The starting design was an 88-residue helical minibinder against a DUF6197 family protein from Streptomyces.

Target sequence: MTNHSTGDAIAEVFRRAAEVVQTNGLNQGGFCDISVPFFSGAAFAGGRPVCTVGAMRVAVGLSPIPVNWDEPLGDADPLSDAHPLVSEAVAFLSERVHSPIVDEDIVERVADWNDREGRTADEVAAELLSAAEAVAA

Starting binder: SRLLEWYKKNVEKAREVFLKQIEEAVEEFEDDEDKIKERLNEIKEEAEELFGGPGGDDLSEFSDLFRDMRDKHDEVLDFVDERKERRR

Co-folded model of the target and the binder:
Amino acid sequence: MTNHSTGDAIAEVFRRAAEVVQTNGLNQGGFCDISVPFFSGAAFAGGRPVCTVGAMRVAVGLSPIPVNWDEPLGDADPLSDAHPLVSEAVAFLSERVHSPIVDEDIVERVADWNDREGRTADEVAAELLSAAEAVAA
Amino acid sequence: SRLLEWYKKNVEKAREVFLKQIEEAVEEFEDDEDKIKERLNEIKEEAEELFGGPGGDDLSEFSDLFRDMRDKHDEVLDFVDERKERRR
């Protein structure tokens, strides 16, 4: 039976995120590059460079910046406003990337990997596409 | 944490960029109050799209940014109104 629909949906998040990063560019040190000019009405089409997690958020129609920070930043879960597919995608990717951050801190692991010196948009897109194939298998 | 510093950098850069754009609306359009208002609304909408919480709530930790933008917005429109009245 077709019980792979969740894996297929997560793979689509990865594919769209790769497209976002390749189209807009990679941002390091932040969720997106605010200095790039805005375009009304479309975060994806707006062309701002994004971090890897931000790309996955944009892939499901969310702002690249976590926007639901009702609590002190030390207590806030940056994925609390996210569609479940983004949370699962980040968790899956966090296990695949190399980072010294503990396994439980999935967003911090991906952010640390994102910020490695010399990291390029093409590298991030390749990792996202590799993750898409793995999660769909 | 890295994410905390990312967040602070994004908000700080947004404050710099958006407040400058609001000020530049007057320089670009001078006495055209309608174009200035349209530009200011466009800037506000873009900030809300990027940083808006549920419903763009003032209770979010972005409230200081939006308060500063609102204050600058009002300052600019007051400046334009004062100039127009002096010119008759």

The binder's first helix supplied most of the interface. R2 formed salt bridges with target D112 and D115, W6 lay against target G29, G30 and F31 while hydrogen-bonding to D115, and N10 hydrogen-bonded to the target backbone at F31 and C32. The second helix reached target F38 and I65, and the third reached V67 and W69. All structures and binding changes here were computed, and none was checked by measurement.

## Round 1: W6->Y + I43->M

W6->Y + I43->M was predicted to be roughly binding-neutral. Tyrosine kept the hydrogen bond to target D115 but gave up packing on A111 and N114, while M43 in the second helix found target F38 and F39. The starting design remained the running best.

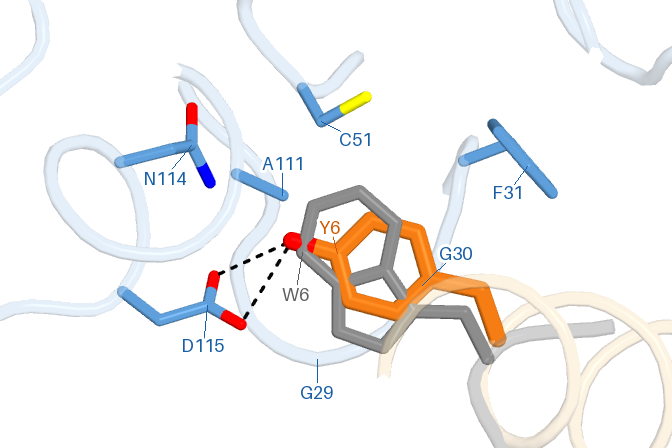
W6->Y near target F31 and D115, with the old side chain gray, the new one orange and target residues blue. Here and below, any dashes link polar atoms that lie close in one sampled model; the text follows the consensus of the predictions, so the two can differ.

## Round 2: Y7->I + E49->T

Introducing Y7->I + E49->T left predicted affinity about unchanged, and neither was kept. In the first helix, I7 held on to target W69 and exchanged L73 for F31 and P66, perhaps an even hydrophobic trade. Binder position 49 only grazed target S63 either way.

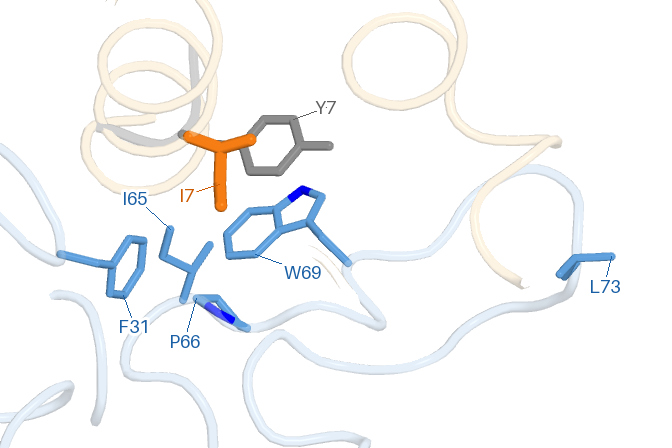
Y7->I among target F31, P66, W69 and L73.

## Round 3: N10->P + K13->Y

N10->P + K13->Y on the target: probable severe impairment, as modelled. N10 had bonded to the target backbone and K13 had rested on target I34, but the variant could not be placed reliably. Proline cannot donate hydrogen bonds and may have distorted the first helix, though its effect was not isolated.

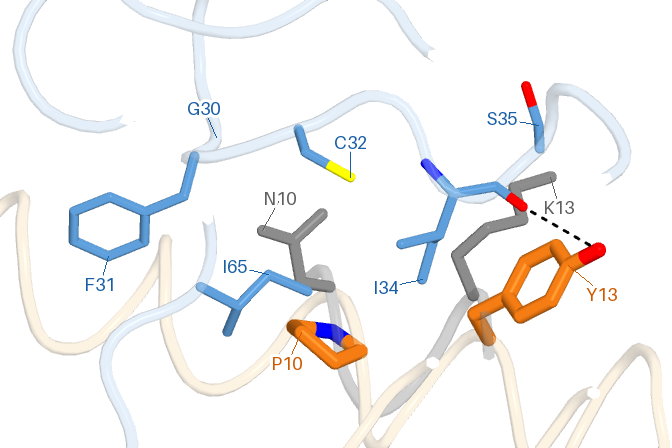
N10->P + K13->Y beside target F31, C32 and I34.

## Round 4: Q21->M + G53->L

Q21->M + G53->L was a predicted loss for binding. M21 in the first helix extended its packing from target F38 to F39, and loop position 53 made no lasting contact before or after. The contacts do not explain the loss.

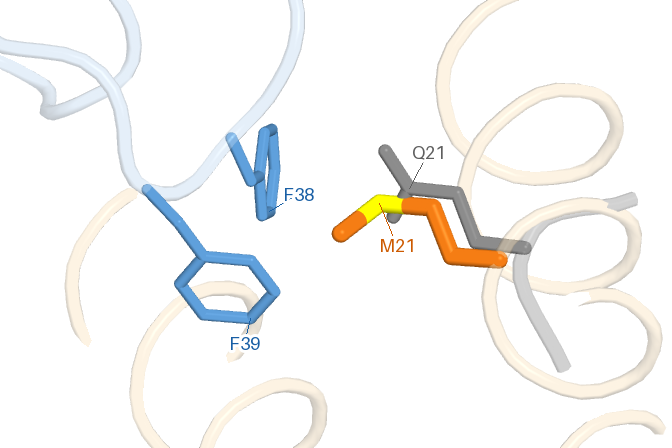
Q21->M beside target F38 and F39.

## Round 5: W6->L + E61->Y

Introducing W6->L + E61->Y sharply decreased predicted affinity and left no dependable binding mode. E61 in the third helix had only brushed target L73, so suspicion fell on leucine, which lacks both the flat ring of W6 and its hydrogen-bond donor for target D115.

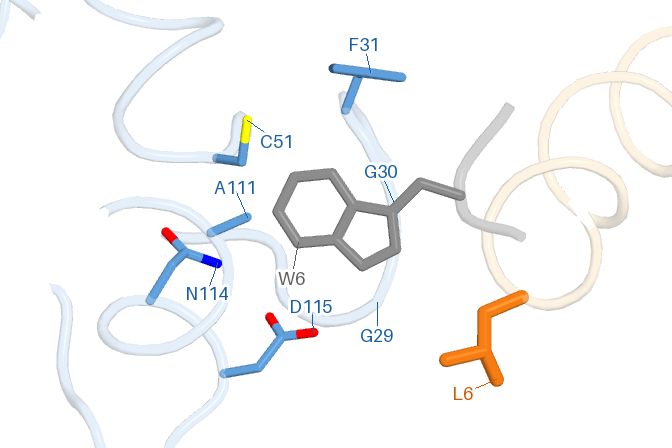
W6->L laid onto the earlier pose, near target G29, F31 and D115.

## Round 6: W6->Y + D57->E

W6->Y + D57->E on the target: probable improvement, by prediction. Y6 preserved most of the ring packing and the bond to target D115, while neighbouring Y7 left target W69 for F31 and P66. Loop position 57 had no stable contact either way. Since tyrosine had also appeared in the neutral first round, the credit was uncertain. Both swaps entered the running best.

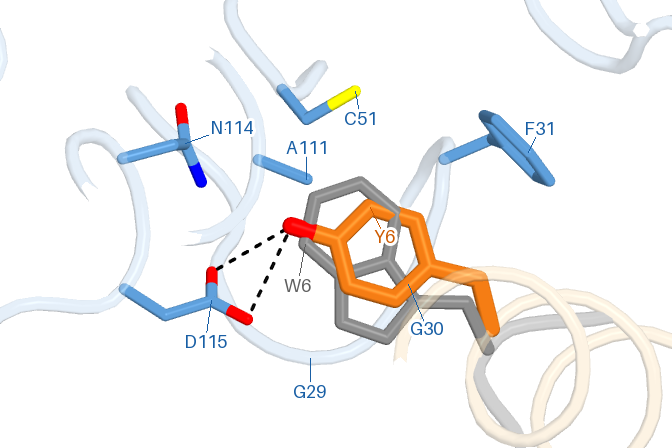
W6->Y against target G29, G30, F31 and D115.

## Round 7: S1->A + L50->K

S1->A + L50->K was a large predicted loss, with no trustworthy placement. Alanine removed the hydroxyl from S1, which had bonded to target E108. Lysine put a charge where the second helix had met hydrophobic target I34 and I65. Either could have been responsible.

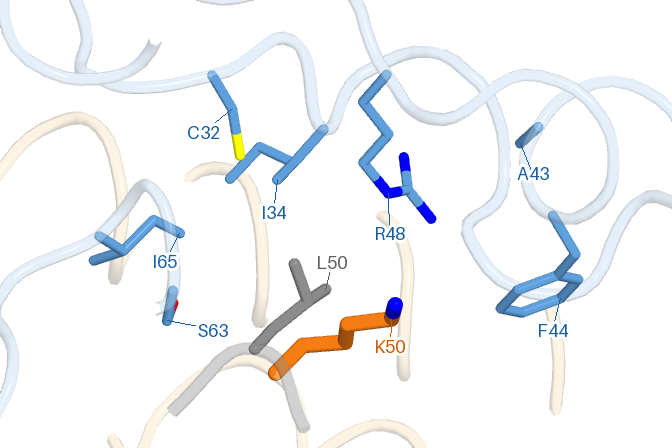
L50->K near target I34, R48, S63 and I65.

## Round 8: F62->L + F66->I

Introducing F62->L + F66->I decreased computed affinity. Between them, these third-helix rings had covered target V67, W69 and L73. Neither replacement stayed in contact, probably for lack of reach.

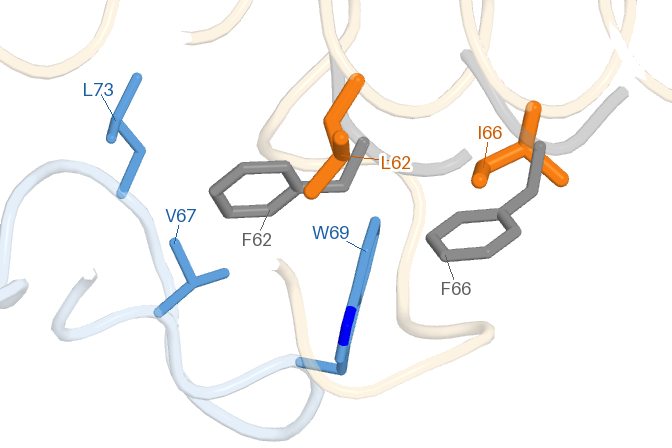
F62->L + F66->I opposite target V67, W69 and L73.

## Round 9: K13->I + F66->Y

K13->I + F66->Y was modelled as a probable impairment. I13 retained target I34 and added S35, but Y66 lost target W69. As in the previous round, the decline may reflect loosened packing at binder position 66.

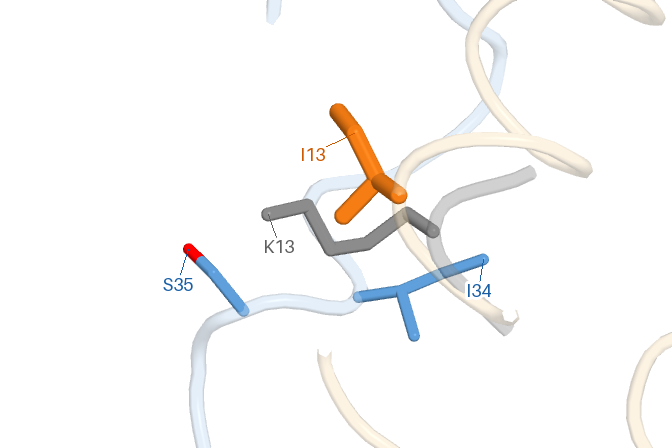
K13->I beside target I34 and S35.

## Round 10: R2->V + A14->L

R2->V + A14->L was a heavy loss for predicted binding, and no convincing complex emerged. Valine could not reproduce the salt bridges to target D112 and D115, and leucine added first-helix bulk where alanine had just reached target I34. This round could not separate lost charge from possible crowding.

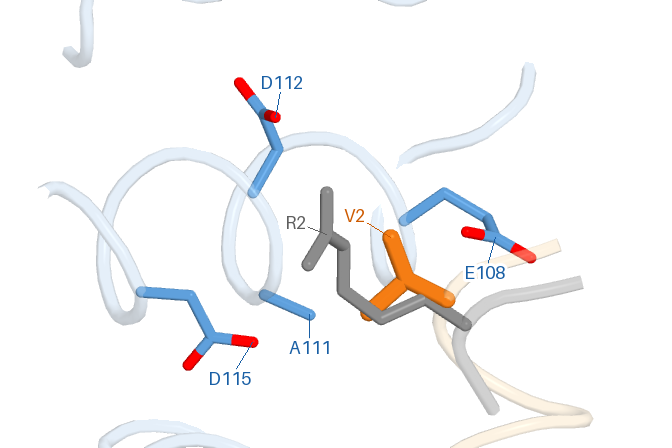
R2->V near target A111, D112 and D115.

## Round 11: Y6->T + F18->L

Introducing Y6->T + F18->L lowered expected affinity. Threonine, apparently too short to replace the ring or reach target D115, only skimmed G29. L18 in the first helix picked up target F38, but the binder shifted and R2 lost its salt bridge to target D112.

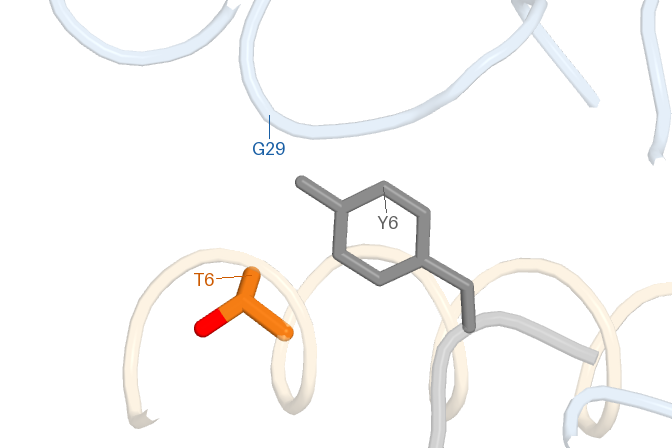
Y6->T near target G29, with the old binder laid onto the new pose.

## Round 12: L3->K + Q21->S

L3->K + Q21->S on the target: probable improvement, as computed. K3 gave up leucine's packing on target F31 and P78, kept V107 and formed a salt bridge with D105. S21 hydrogen-bonded to the backbone of target F38, where glutamine had no longer held a contact. The binder repositioned, and Y6 gained a bond to target N114. These polar pairings plausibly helped, and both swaps were carried forward.

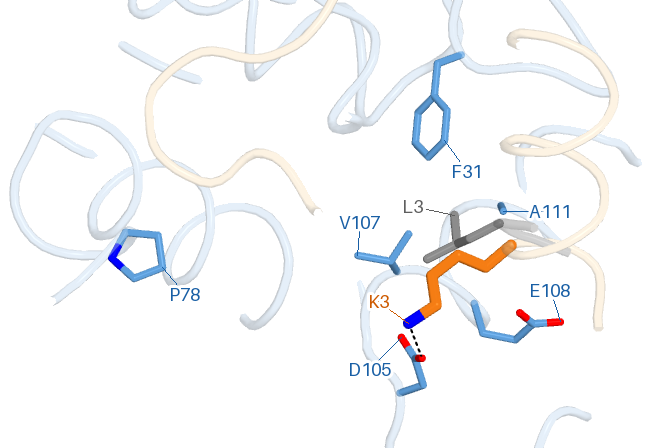
L3->K among target F31, D105, V107 and E108.

## Round 13: E46->W + R70->V

E46->W + R70->V was a major predicted loss, leaving the binder's placement unresolved. E46 in the second helix had paired with target R48 and the F39 backbone, and R70 in the third had bonded to the backbone of target W69. The hydrophobic replacements presumably could not sustain this polar network.

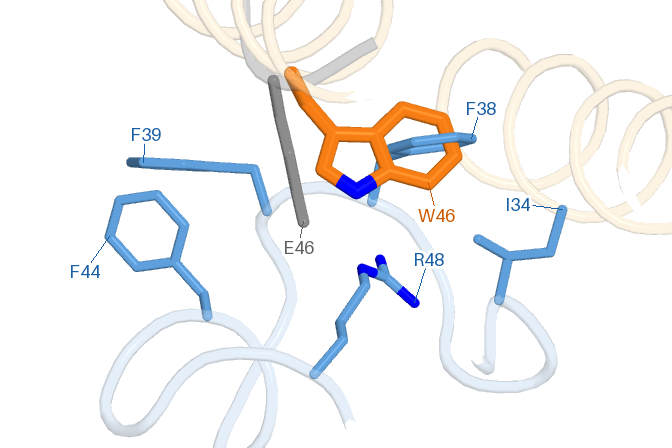
E46->W laid onto the earlier pose, near target F38, F39 and R48.

## Round 14: Y6->W + F18->Y

Introducing Y6->W + F18->Y greatly decreased predicted affinity. Tryptophan packed much as tyrosine had, but bonded to the backbone of target G29 instead of N114 and D115. Y18 kept target F38 and lost W69. Tryptophan had served in the starting design, so it may have suited the shifted pose less well, or Y18 may have been the problem.

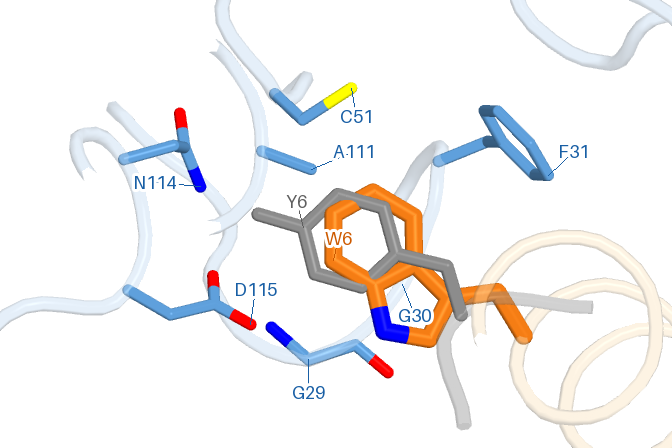
Y6->W beside target G29, N114 and D115.

## Round 15: R2->I + A47->L

R2->I + A47->L was modelled as a probable improvement, and both joined the running best. I2 stayed against target A111 and D112 without the salt bridges, suggesting that they were dispensable here and that A14->L may have hurt round 10. In the second helix, L47 met target F38 and W69 as alanine had, perhaps filling the space between them better.

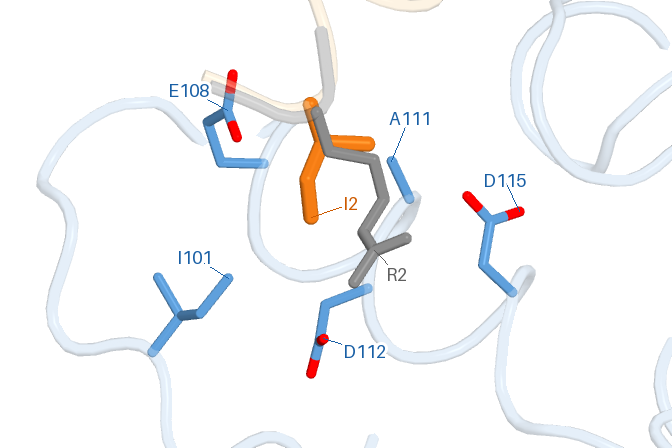
R2->I near target E108, A111, D112 and D115.

## Round 16: E49->K + G52->A

E49->K + G52->A was a computed loss for binding. The backbone of loop residue G52 had bonded to target R57, I65 and V67, and that of E49 to target S63. These bonds disappeared as the binder shifted, possibly because the loop needed glycine's small size and flexibility.

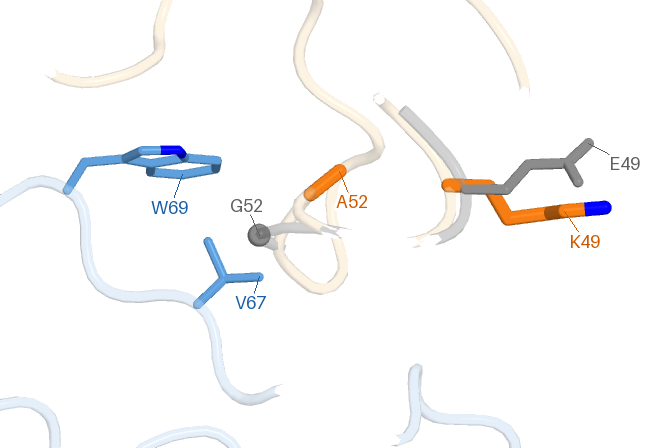
E49->K + G52->A near target V67 and W69, with the old binder laid onto the new pose.

## Round 17: L47->V + G56->M

Introducing L47->V + G56->M reduced predicted affinity. The shorter V47 kept target F38 but lost W69. In the loop, M56 settled against W69 in place of glycine's backbone bond to target N68, and the pose moved. Either change could have contributed.

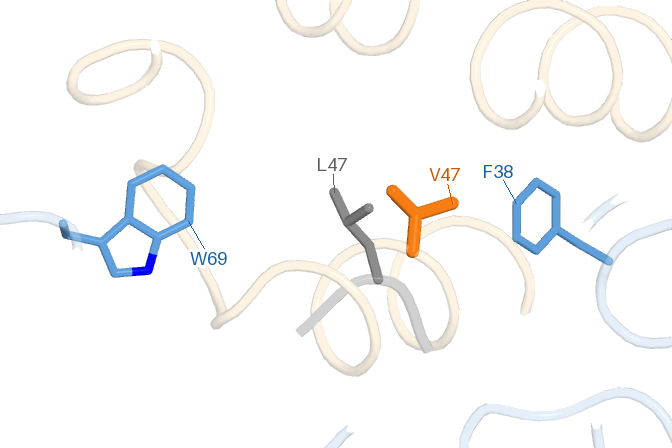
L47->V beside target F38 and W69.

## What the target wants

The best design came from round 15. It carried R2->I + L3->K + W6->Y + Q21->S + A47->L + D57->E and was predicted to bind far better than the start, with a confidently modelled interface.

Final binder: SIKLEYYKKNVEKAREVFLKSIEEAVEEFEDDEDKIKERLNEIKEELEELFGGPGGEDLSEFSDLFRDMRDKHDEVLDFVDERKERRR

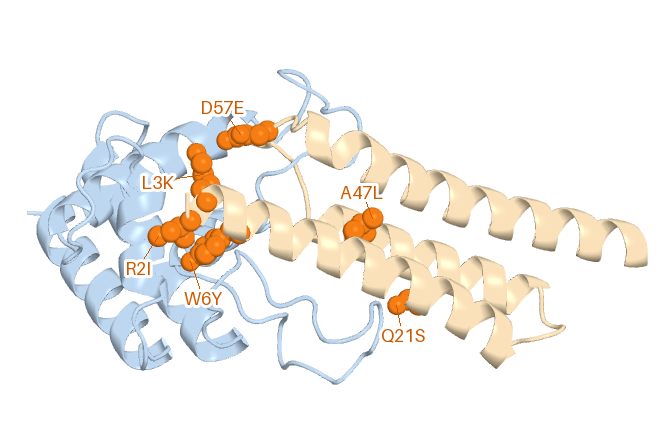
The final complex, with the target pale blue, the binder pale orange and side chains that differ from the start as orange spheres.

All swaps came in pairs, so preferences at single positions are inferences. Along the binder's first helix, the predictions favored a hydrogen-bonding aromatic at 6, finally a tyrosine lying over target G29 to F31 and bonding to N114 and D115. They also favored lysine at 3 for target D105, and N10 and S21 as polar partners for the target backbone. Isoleucine sufficed at 2.

Further along, they favored hydrophobic binder residues L47, L50 and F66 around target F38 and W69, with E46 countering target R48 and R70 bonding to the W69 backbone. The binder's loop held target I65 to N68 largely through the backbone of G52, G56 and E57.

The predictions argued against a non-aromatic residue at binder position 6, proline at 10, bulk at 14, charge at 50, hydrophobic residues at 46 and 70, and replacing F66 or the loop glycines.